Nanobody replacements at a helical site on a Solitalea koreensis DUF4890 protein

A methionine near the end of a helix, with lysines and glutamates around it, marked this site on the DUF4890 domain-containing protein of Solitalea koreensis. The binder was a nanobody, numbered here sequentially along its chain. All structures and effects of sequence changes were inferred by computation, and none was measured.

Target: MLFLFTRVQAQQTIPTAEERSTKLTEWMKTNLHLTAEQVPKVHDINLKYAKKTDDLMLGNHSKEDKMHITKVNNQAKEGELKMVFTEDQFKTYKAKKEEMKKEIQDEMKKQ

Starting nanobody: QVQLQESGGGLVQAGGSLRLSCAASGNINSSYYTGWYRQAPGKEREFVAAITYSGRTDYADSVKGRFTISRDNAKNTVYLQMNSLKPEDTAVYYCASGGPHYWGQGTQVTVSS

Folding the sequences together gives this model.
Amino acid sequence: MLFLFTRVQAQQTIPTAEERSTKLTEWMKTNLHLTAEQVPKVHDINLKYAKKTDDLMLGNHSKEDKMHITKVNNQAKEGELKMVFTEDQFKTYKAKKEEMKKEIQDEMKKQ
Amino acid sequence: QVQLQESGGGLVQAGGSLRLSCAASGNINSSYYTGWYRQAPGKEREFVAAITYSGRTDYADSVKGRFTISRDNAKNTVYLQMNSLKPEDTAVYYCASGGPHYWGQGTQVTVSS
């Protein structure tokens, strides 16, 4: 009984790379008006970089190395998205991503 | 469909310059970026530079100040001027036009010491 509840709650509180990439792809689909052809390509990109994030967090990297690798991965991801997005979709992505960051920051200030 | 043909690759000494060209066989969709990507042996393909139809540019940090992307819409061609080349710039360089599956075959750039 206790082990079953513990495993269920741990699984529900630690989303997989697949789950995170699916949620992010749905966010992009809605906010950028992705076409049916774009969706699977965007999903593949989001999954790839979600796995890279997991690899970075599992490794024994210094704080400096984590910051550098994160920057490199973010630039690489945006470079791949430029192949799939229109210019307008990419501009909207950057703007909405910044709005989401501000919303989280504003929420933390209210606490 | 658009077919992309890269040219201008080759062997160059460190500190040298090279100009890559990307000729498109049809009209590039003006809604998408056109750009250059590169892949070194054993590494993933990486973004180098992109240009919009109207001429706005973007560059990877590693090439900023050394590389210049430009376009000639009348010739349906995009260029990458590569200055102050380093051995780390050695790669196959690919031209890409936005949307799915719009890649050239690649051109080898080798920078020797």
């Amino acid at each position: 009984m206790l082990f079953l509840f513990t495993r269920v709650q741990a699984q529900q509180t630690i989303p997989t790379a697949e789950e995170r990439s699916t949620k992010l792809t749905e966010w992009m689909k809605t906010n950028l008006h992705l076409t049916a052809e774009q969706v699977p390509k965007v999903h593949d990109i989001n999954l790839k970089y979600a796995k890279k994030t997991d690899d970075l967090m599992l490794g024994n990297h210094s704080k400096e190395d984590k910051m550098h690798i994160t920057k490199v991965n973010n630039q690489a991801k945006e470079g791949e998205l430029k192949m799939v997005f229109t210019e307008d979709q990419f501009k909207t992505y950057k703007a909405k991503k910044e709005e989401m960051k501000k919303e989280i920051q504003d929420e933390m200030k209210k606490q | 469909q658009v077919q992309l043909q890269e040219s201008g690759g080759g062997l160059v000494q460190a500190g040298g310059s090279l100009r890559l060209s990307c000729a498109a066989s049809g009209n590039i969709n003006s809604s998408y970026y056109t750009g250059w990507y590169r892949q070194a042996p054993g590494k993933e393909r990486e973004f180098v530079a992109a240009i919009t139809y109207s001429g706005r540019t973007d560059y990877a940090d590693s090439v900023k100040g050394r590389f210049t992307i430009s376009r000639d819409n009348a010739k349906n061609t995009v260029y990458l001027q590569m200055n102050s080349l380093k051995p780390e710039d050695t790669a196959v360089y690919y031209c890409a036009s936005g949307g799915p599956h719009y890649w050239g075959q690649g051109t080898q750039v080798t920078v020797s010491s």

Initially, the binder's CDR1 lay against target K82, F85, T86, E87 and F90, while CDR2 made salt bridges to K82 and E87. Framework Y37 and F47 covered the helix around target G79, with Y37 also reaching the methionine, M83. This design served as the current lead until a mutant displaced it.

D58A/P100G/H101K likely disfavored complex formation. In CDR2, A58 traded the salt bridge with target K82 for packing against G79, and binder Y37 lost its hold on G79. Neither CDR3 replacement made steady contact, and no one edit could be blamed.

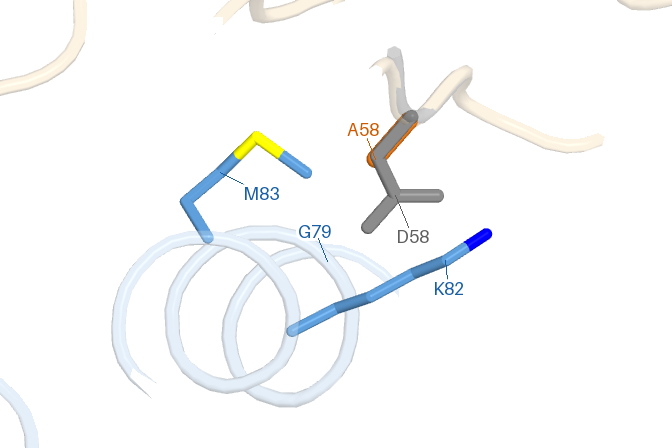
D58A near target G79, K82 and M83, old binder overlaid on the new pose, with the old side chain gray, the new orange and target residues blue. Throughout, dashed lines are the polar contacts of just the one model drawn; some don't hold up in repeat predictions, and the text doesn't count them.

G99N gave a much worse predicted binder. This CDR3 glycine had grazed target M83, whereas asparagine found no steady partner; the pose shifted and binder S31 left target T86. The loop may have needed glycine's small size or backbone freedom.

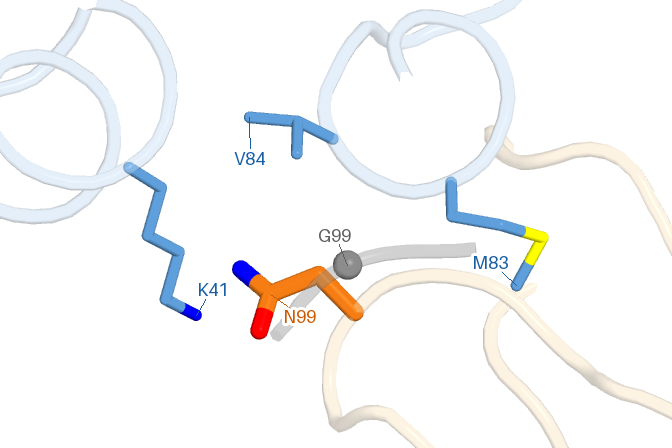
G99N near target K41, M83 and V84.

In terms of predicted binding, Y33T/G98T/G99K was a long step backward. It removed a CDR1 ring that lay against target K82, E87 and F90, and put side chains on two CDR3 glycines beside M83. No reliable pose emerged.

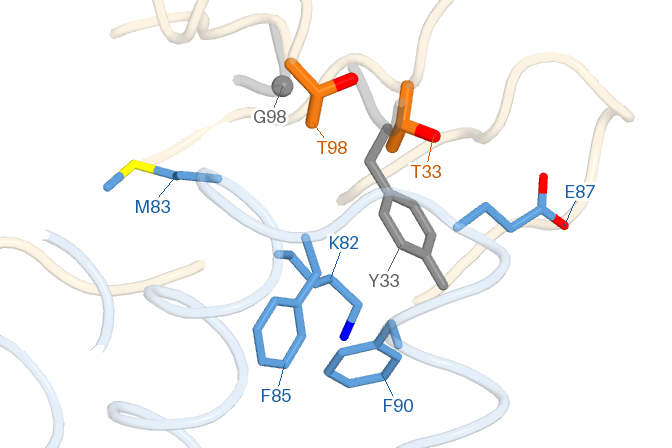
Y33T and G98T overlaid on the earlier pose, near target K82, M83, F85, E87 and F90.

The S30K/Y33W/H101K mutant was classed as enhancing predicted affinity and became the current lead. W33 packed only against target K82, where a broad ring could suit the lysine's aliphatic stem. K30 made no steady contact, and K101 brushed target E37 and K41. Binder Y37 released G79, but F47 and P100 settled against M83, and P100's backbone hydrogen-bonded to K41. Credit could not be divided among the three.

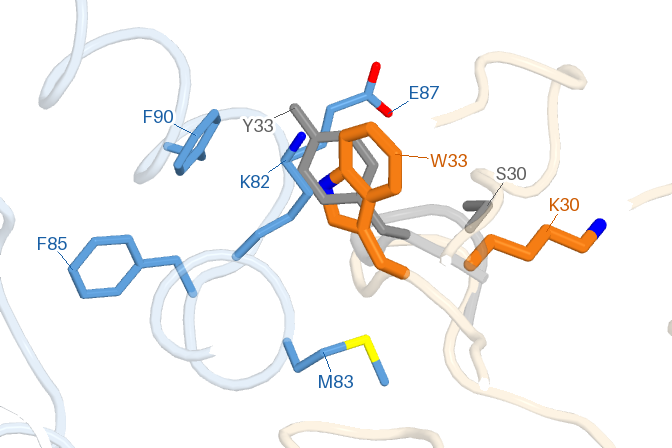
Y33W and S30K, with target K82, M83, F85, E87 and F90.

P100G alone likely hindered complex formation and was not kept. Glycine gained a backbone hydrogen bond to target M83 but gave up proline's bond to K41 and its packing on M83 and V84. Binder R56 also lost its salt bridge to E87, and binder E44 approached the like-charged E80, either of which may have added to the cost.

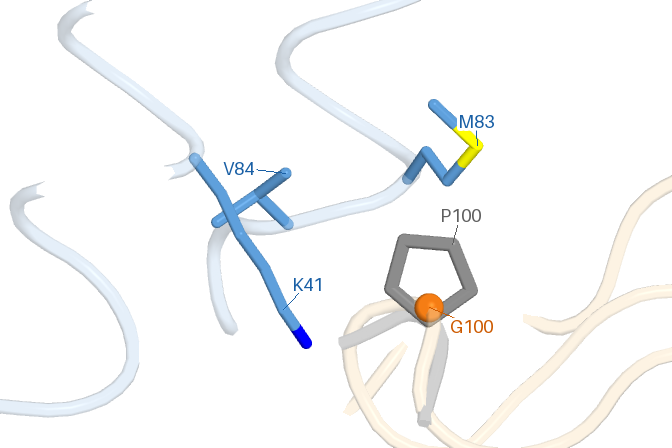
P100G near target K41, M83 and V84.

T52S/S54G/P100G produced a better predicted binder and became the current lead. G100 made the same backbone bond to target M83, but now binder Y37 packed against E80 and the backbone of binder R45 bonded to K48. In CDR2, S52 eased off target E87, and position 54 remained out of steady contact. Since P100G alone had hurt, the CDR2 changes mattered, perhaps by letting the nanobody seat differently.

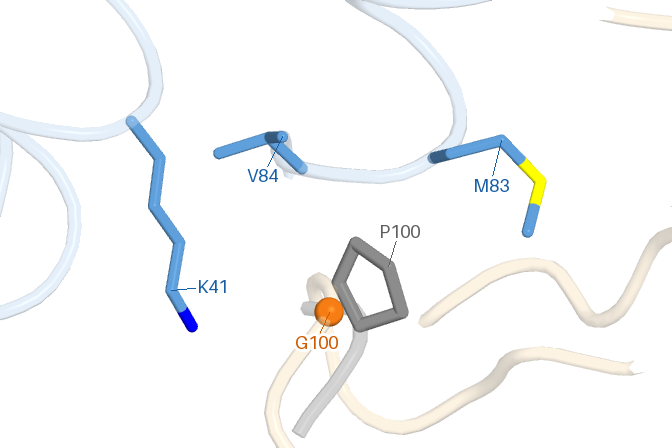
P100G with target K41, M83 and V84.

For predicted binding, Y32I/D58R/G99D was a large setback, with no dependable pose. It removed the CDR1 ring covering target V84, F85 and T86, set a positive charge beside K82, and replaced G99, whose backbone by then bonded to K41. Any of these could have been responsible.

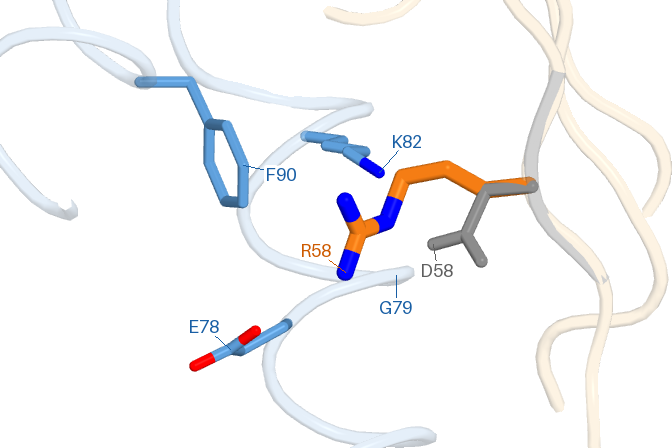
D58R overlaid on the earlier pose, near target E78, G79, K82 and F90.

A50I fell among the mutants that sharply reduced predicted affinity. This CDR2 alanine had just reached target M83, while isoleucine pressed on K82. Despite new hydrogen bonds elsewhere, binder Y37, R45 and F47 lost their respective contacts with E80, K48 and M83. The branched side chain probably pushed the framework out of register.

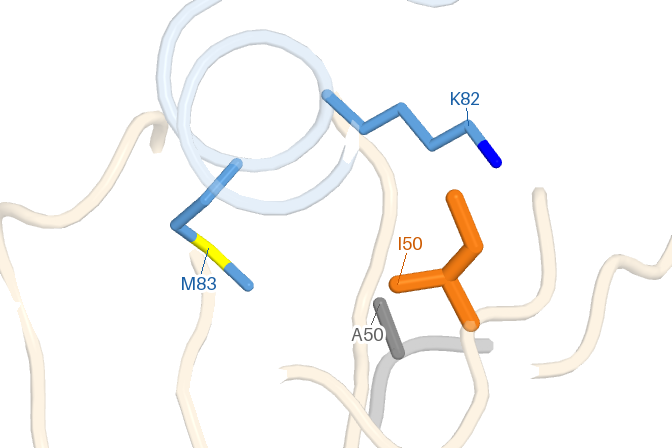
A50I beside target K82 and M83.

D58A by itself likely favored complex formation and was carried into the current lead. Alanine still packed against target K82, but without the salt bridge. The contacts did not explain the gain, although an exposed ion pair can return less than it costs to strip of water.

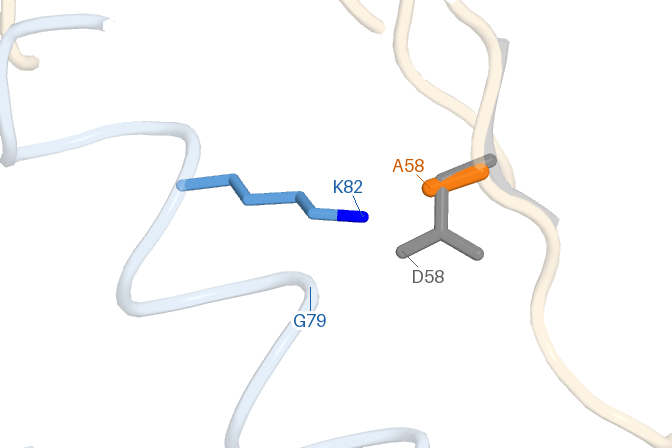
D58A beside target G79 and K82.

K30R/R56N/A58G brought no real change in predicted binding, so the current lead stayed. In CDR2, N56 replaced the salt bridge to target E87 with a hydrogen bond and removed a positive charge near K91, while S52 also bonded to E87. G58 loosened the K82 contact and R30 stayed clear, so small gains and losses may have cancelled.

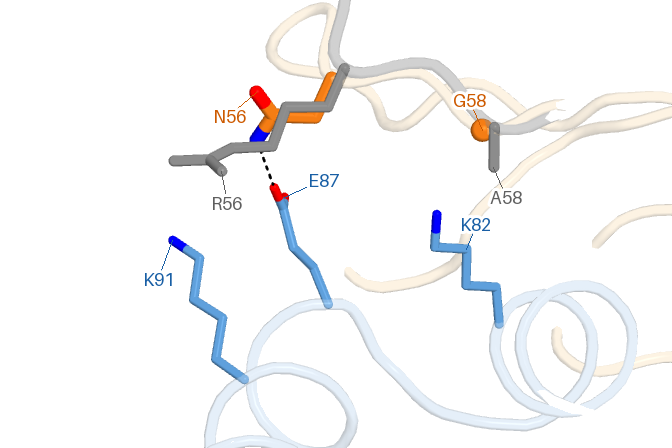
R56N and A58G, with target K82, E87 and K91.

In modelled binding, T34L/S97R/G99D fell far behind the current lead and yielded no credible pose. It enlarged a CDR1 residue next to target M83, put arginine at a CDR3 position without steady contact, and again replaced the glycine bonded to K41. Crowding was plausible, though its source was unresolved.

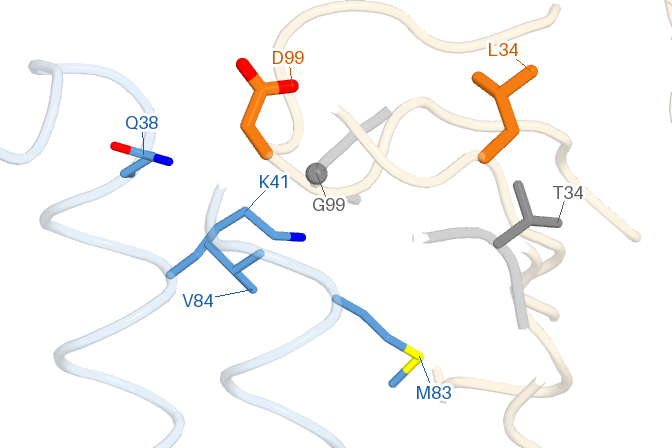
G99D and T34L, with target Q38, K41, M83 and V84.

Y32W was classed as about neutral for predicted affinity and was not adopted. Tryptophan kept the packing on target F85 and T86 but lost V84. This loop apparently accepted either aromatic ring.

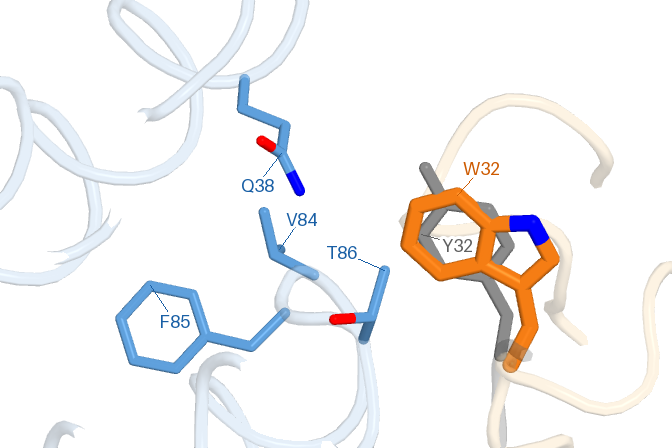
Y32W near target Q38, V84, F85 and T86.

N29D/R56N/A58G likely left complex formation essentially unaffected and was set aside. N56 and S52 again hydrogen-bonded to target E87, and G58 only skimmed K82. Position 29 in CDR1 remained without a partner, while binder Y32 slipped off V84. Neutral hydrogen bonds again seemed an adequate substitute for the E87 salt bridge.

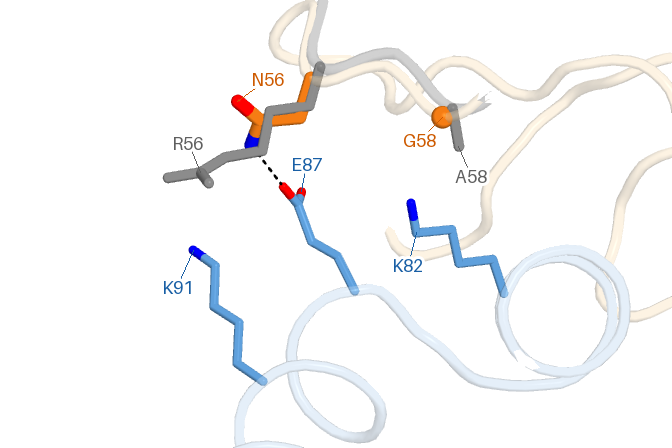
R56N and A58G near target K82, E87 and K91.

N29F/S52T/A58S made a far worse predicted binder. T52 regained packing on target E87, S58 hydrogen-bonded to K82, and F29 found no steady contact. Polar bonds appeared elsewhere too, but binder S31 left T86 and Y32 left V84 and F85. That loosening of CDR1 may have outweighed the additions.

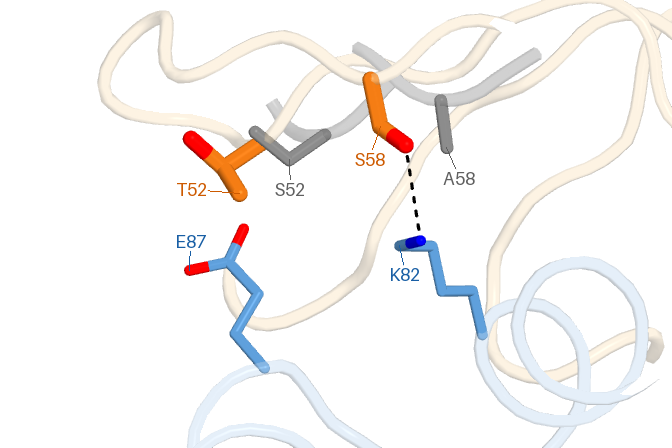
A58S and S52T, with target K82 and E87.

As for predicted binding, G35N/S97N/G99M was a major step back, and no trustworthy pose formed. Side chains replaced CDR1 G35, beside target M83, and CDR3 G99, beside K41, while position 97 had lacked steady contact. Filling the two glycine positions plausibly prevented a close approach.

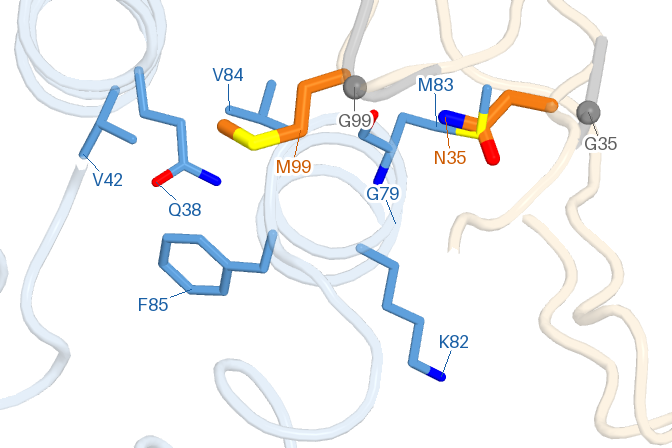
G99M and G35N overlaid on the earlier pose, near target Q38, V42, G79, K82, M83, V84 and F85.

The A50V/A58Y/A96W mutant was classed as strongly reducing predicted affinity. V50 packed on target K82, and W96 in CDR3 on M83. Y58 spread across Q75, E78, G79 and K82 and bonded to the Q75 backbone. The added contact brought no net benefit, and V50 may have repeated the difficulty seen with isoleucine.

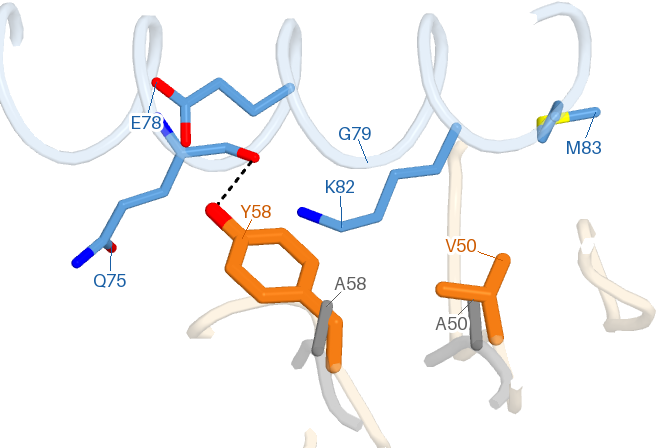
A58Y and A50V, with target Q75, E78, G79, K82 and M83.

W33D likely disfavored complex formation severely, leaving no reliable pose. Aspartate might have paired with target K82, but it removed the ring lying against that lysine and put negative charge near E87. The position appeared to need a broad packing surface.

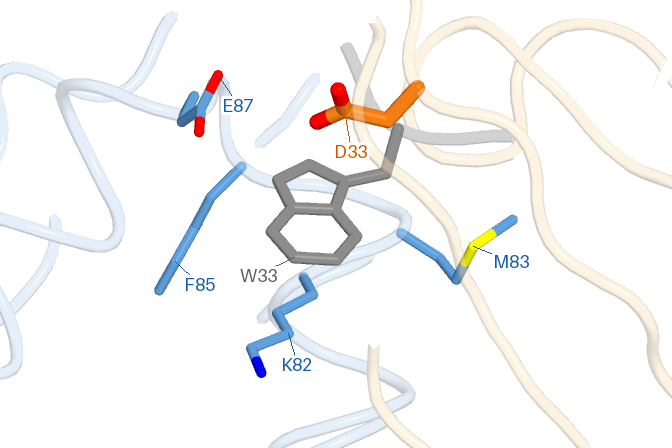
W33D overlaid on the earlier pose, near target K82, M83, F85 and E87.

T34F/A50I/S52R gave a much poorer predicted binder, also without a dependable pose. It enlarged two residues bordering target M83 and one beside E87. Arginine could in principle complement that glutamate, but the mutant included A50I, already damaging alone.

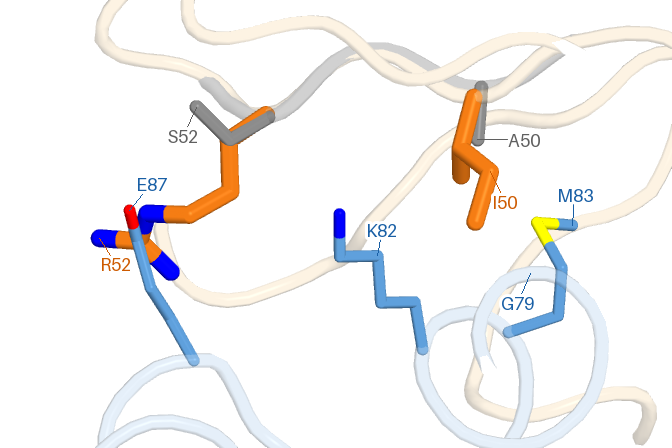
S52R and A50I overlaid on the earlier pose, near target G79, K82, M83 and E87.

The best design overall was therefore the lead obtained with D58A, carrying S30K/Y33W/T52S/S54G/D58A/P100G/H101K. Its interface was confidently modelled, and its predicted binding far exceeded that of the start.

Final nanobody: QVQLQESGGGLVQAGGSLRLSCAASGNINKSYWTGWYRQAPGKEREFVAAISYGGRTAYADSVKGRFTISRDNAKNTVYLQMNSLKPEDTAVYYCASGGGKYWGQGTQVTVSS

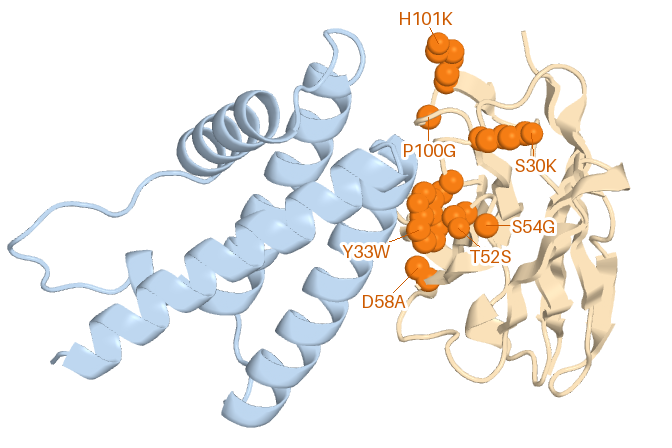
The final complex, target pale blue and binder pale orange, with side chains that differ from the start as orange spheres.

The predictions favored aromatic packing around a close backbone approach. On the binder, that meant tyrosine or tryptophan at 32 against target F85 and T86, tryptophan at 33 against K82, and framework Y37 and F47 over M83. Binder S31 and G100 bonded backbone to backbone with target E87 and M83, although G100 was favored only alongside S52 and G54. Glycine at 99, bonded to target K41, was preferred in every comparison.

They also favored alanine at binder positions 50 and 58 and a hydrogen-bond donor at 56 facing target E87. Binder E44 kept its salt bridge to target K52, but charge pairing with K82 was dispensable. The changes to avoid were branching at 50, an acid at 33, any of the tested side chains at 99 and, less certainly because they came in combinations, added bulk at the small positions bordering target M83.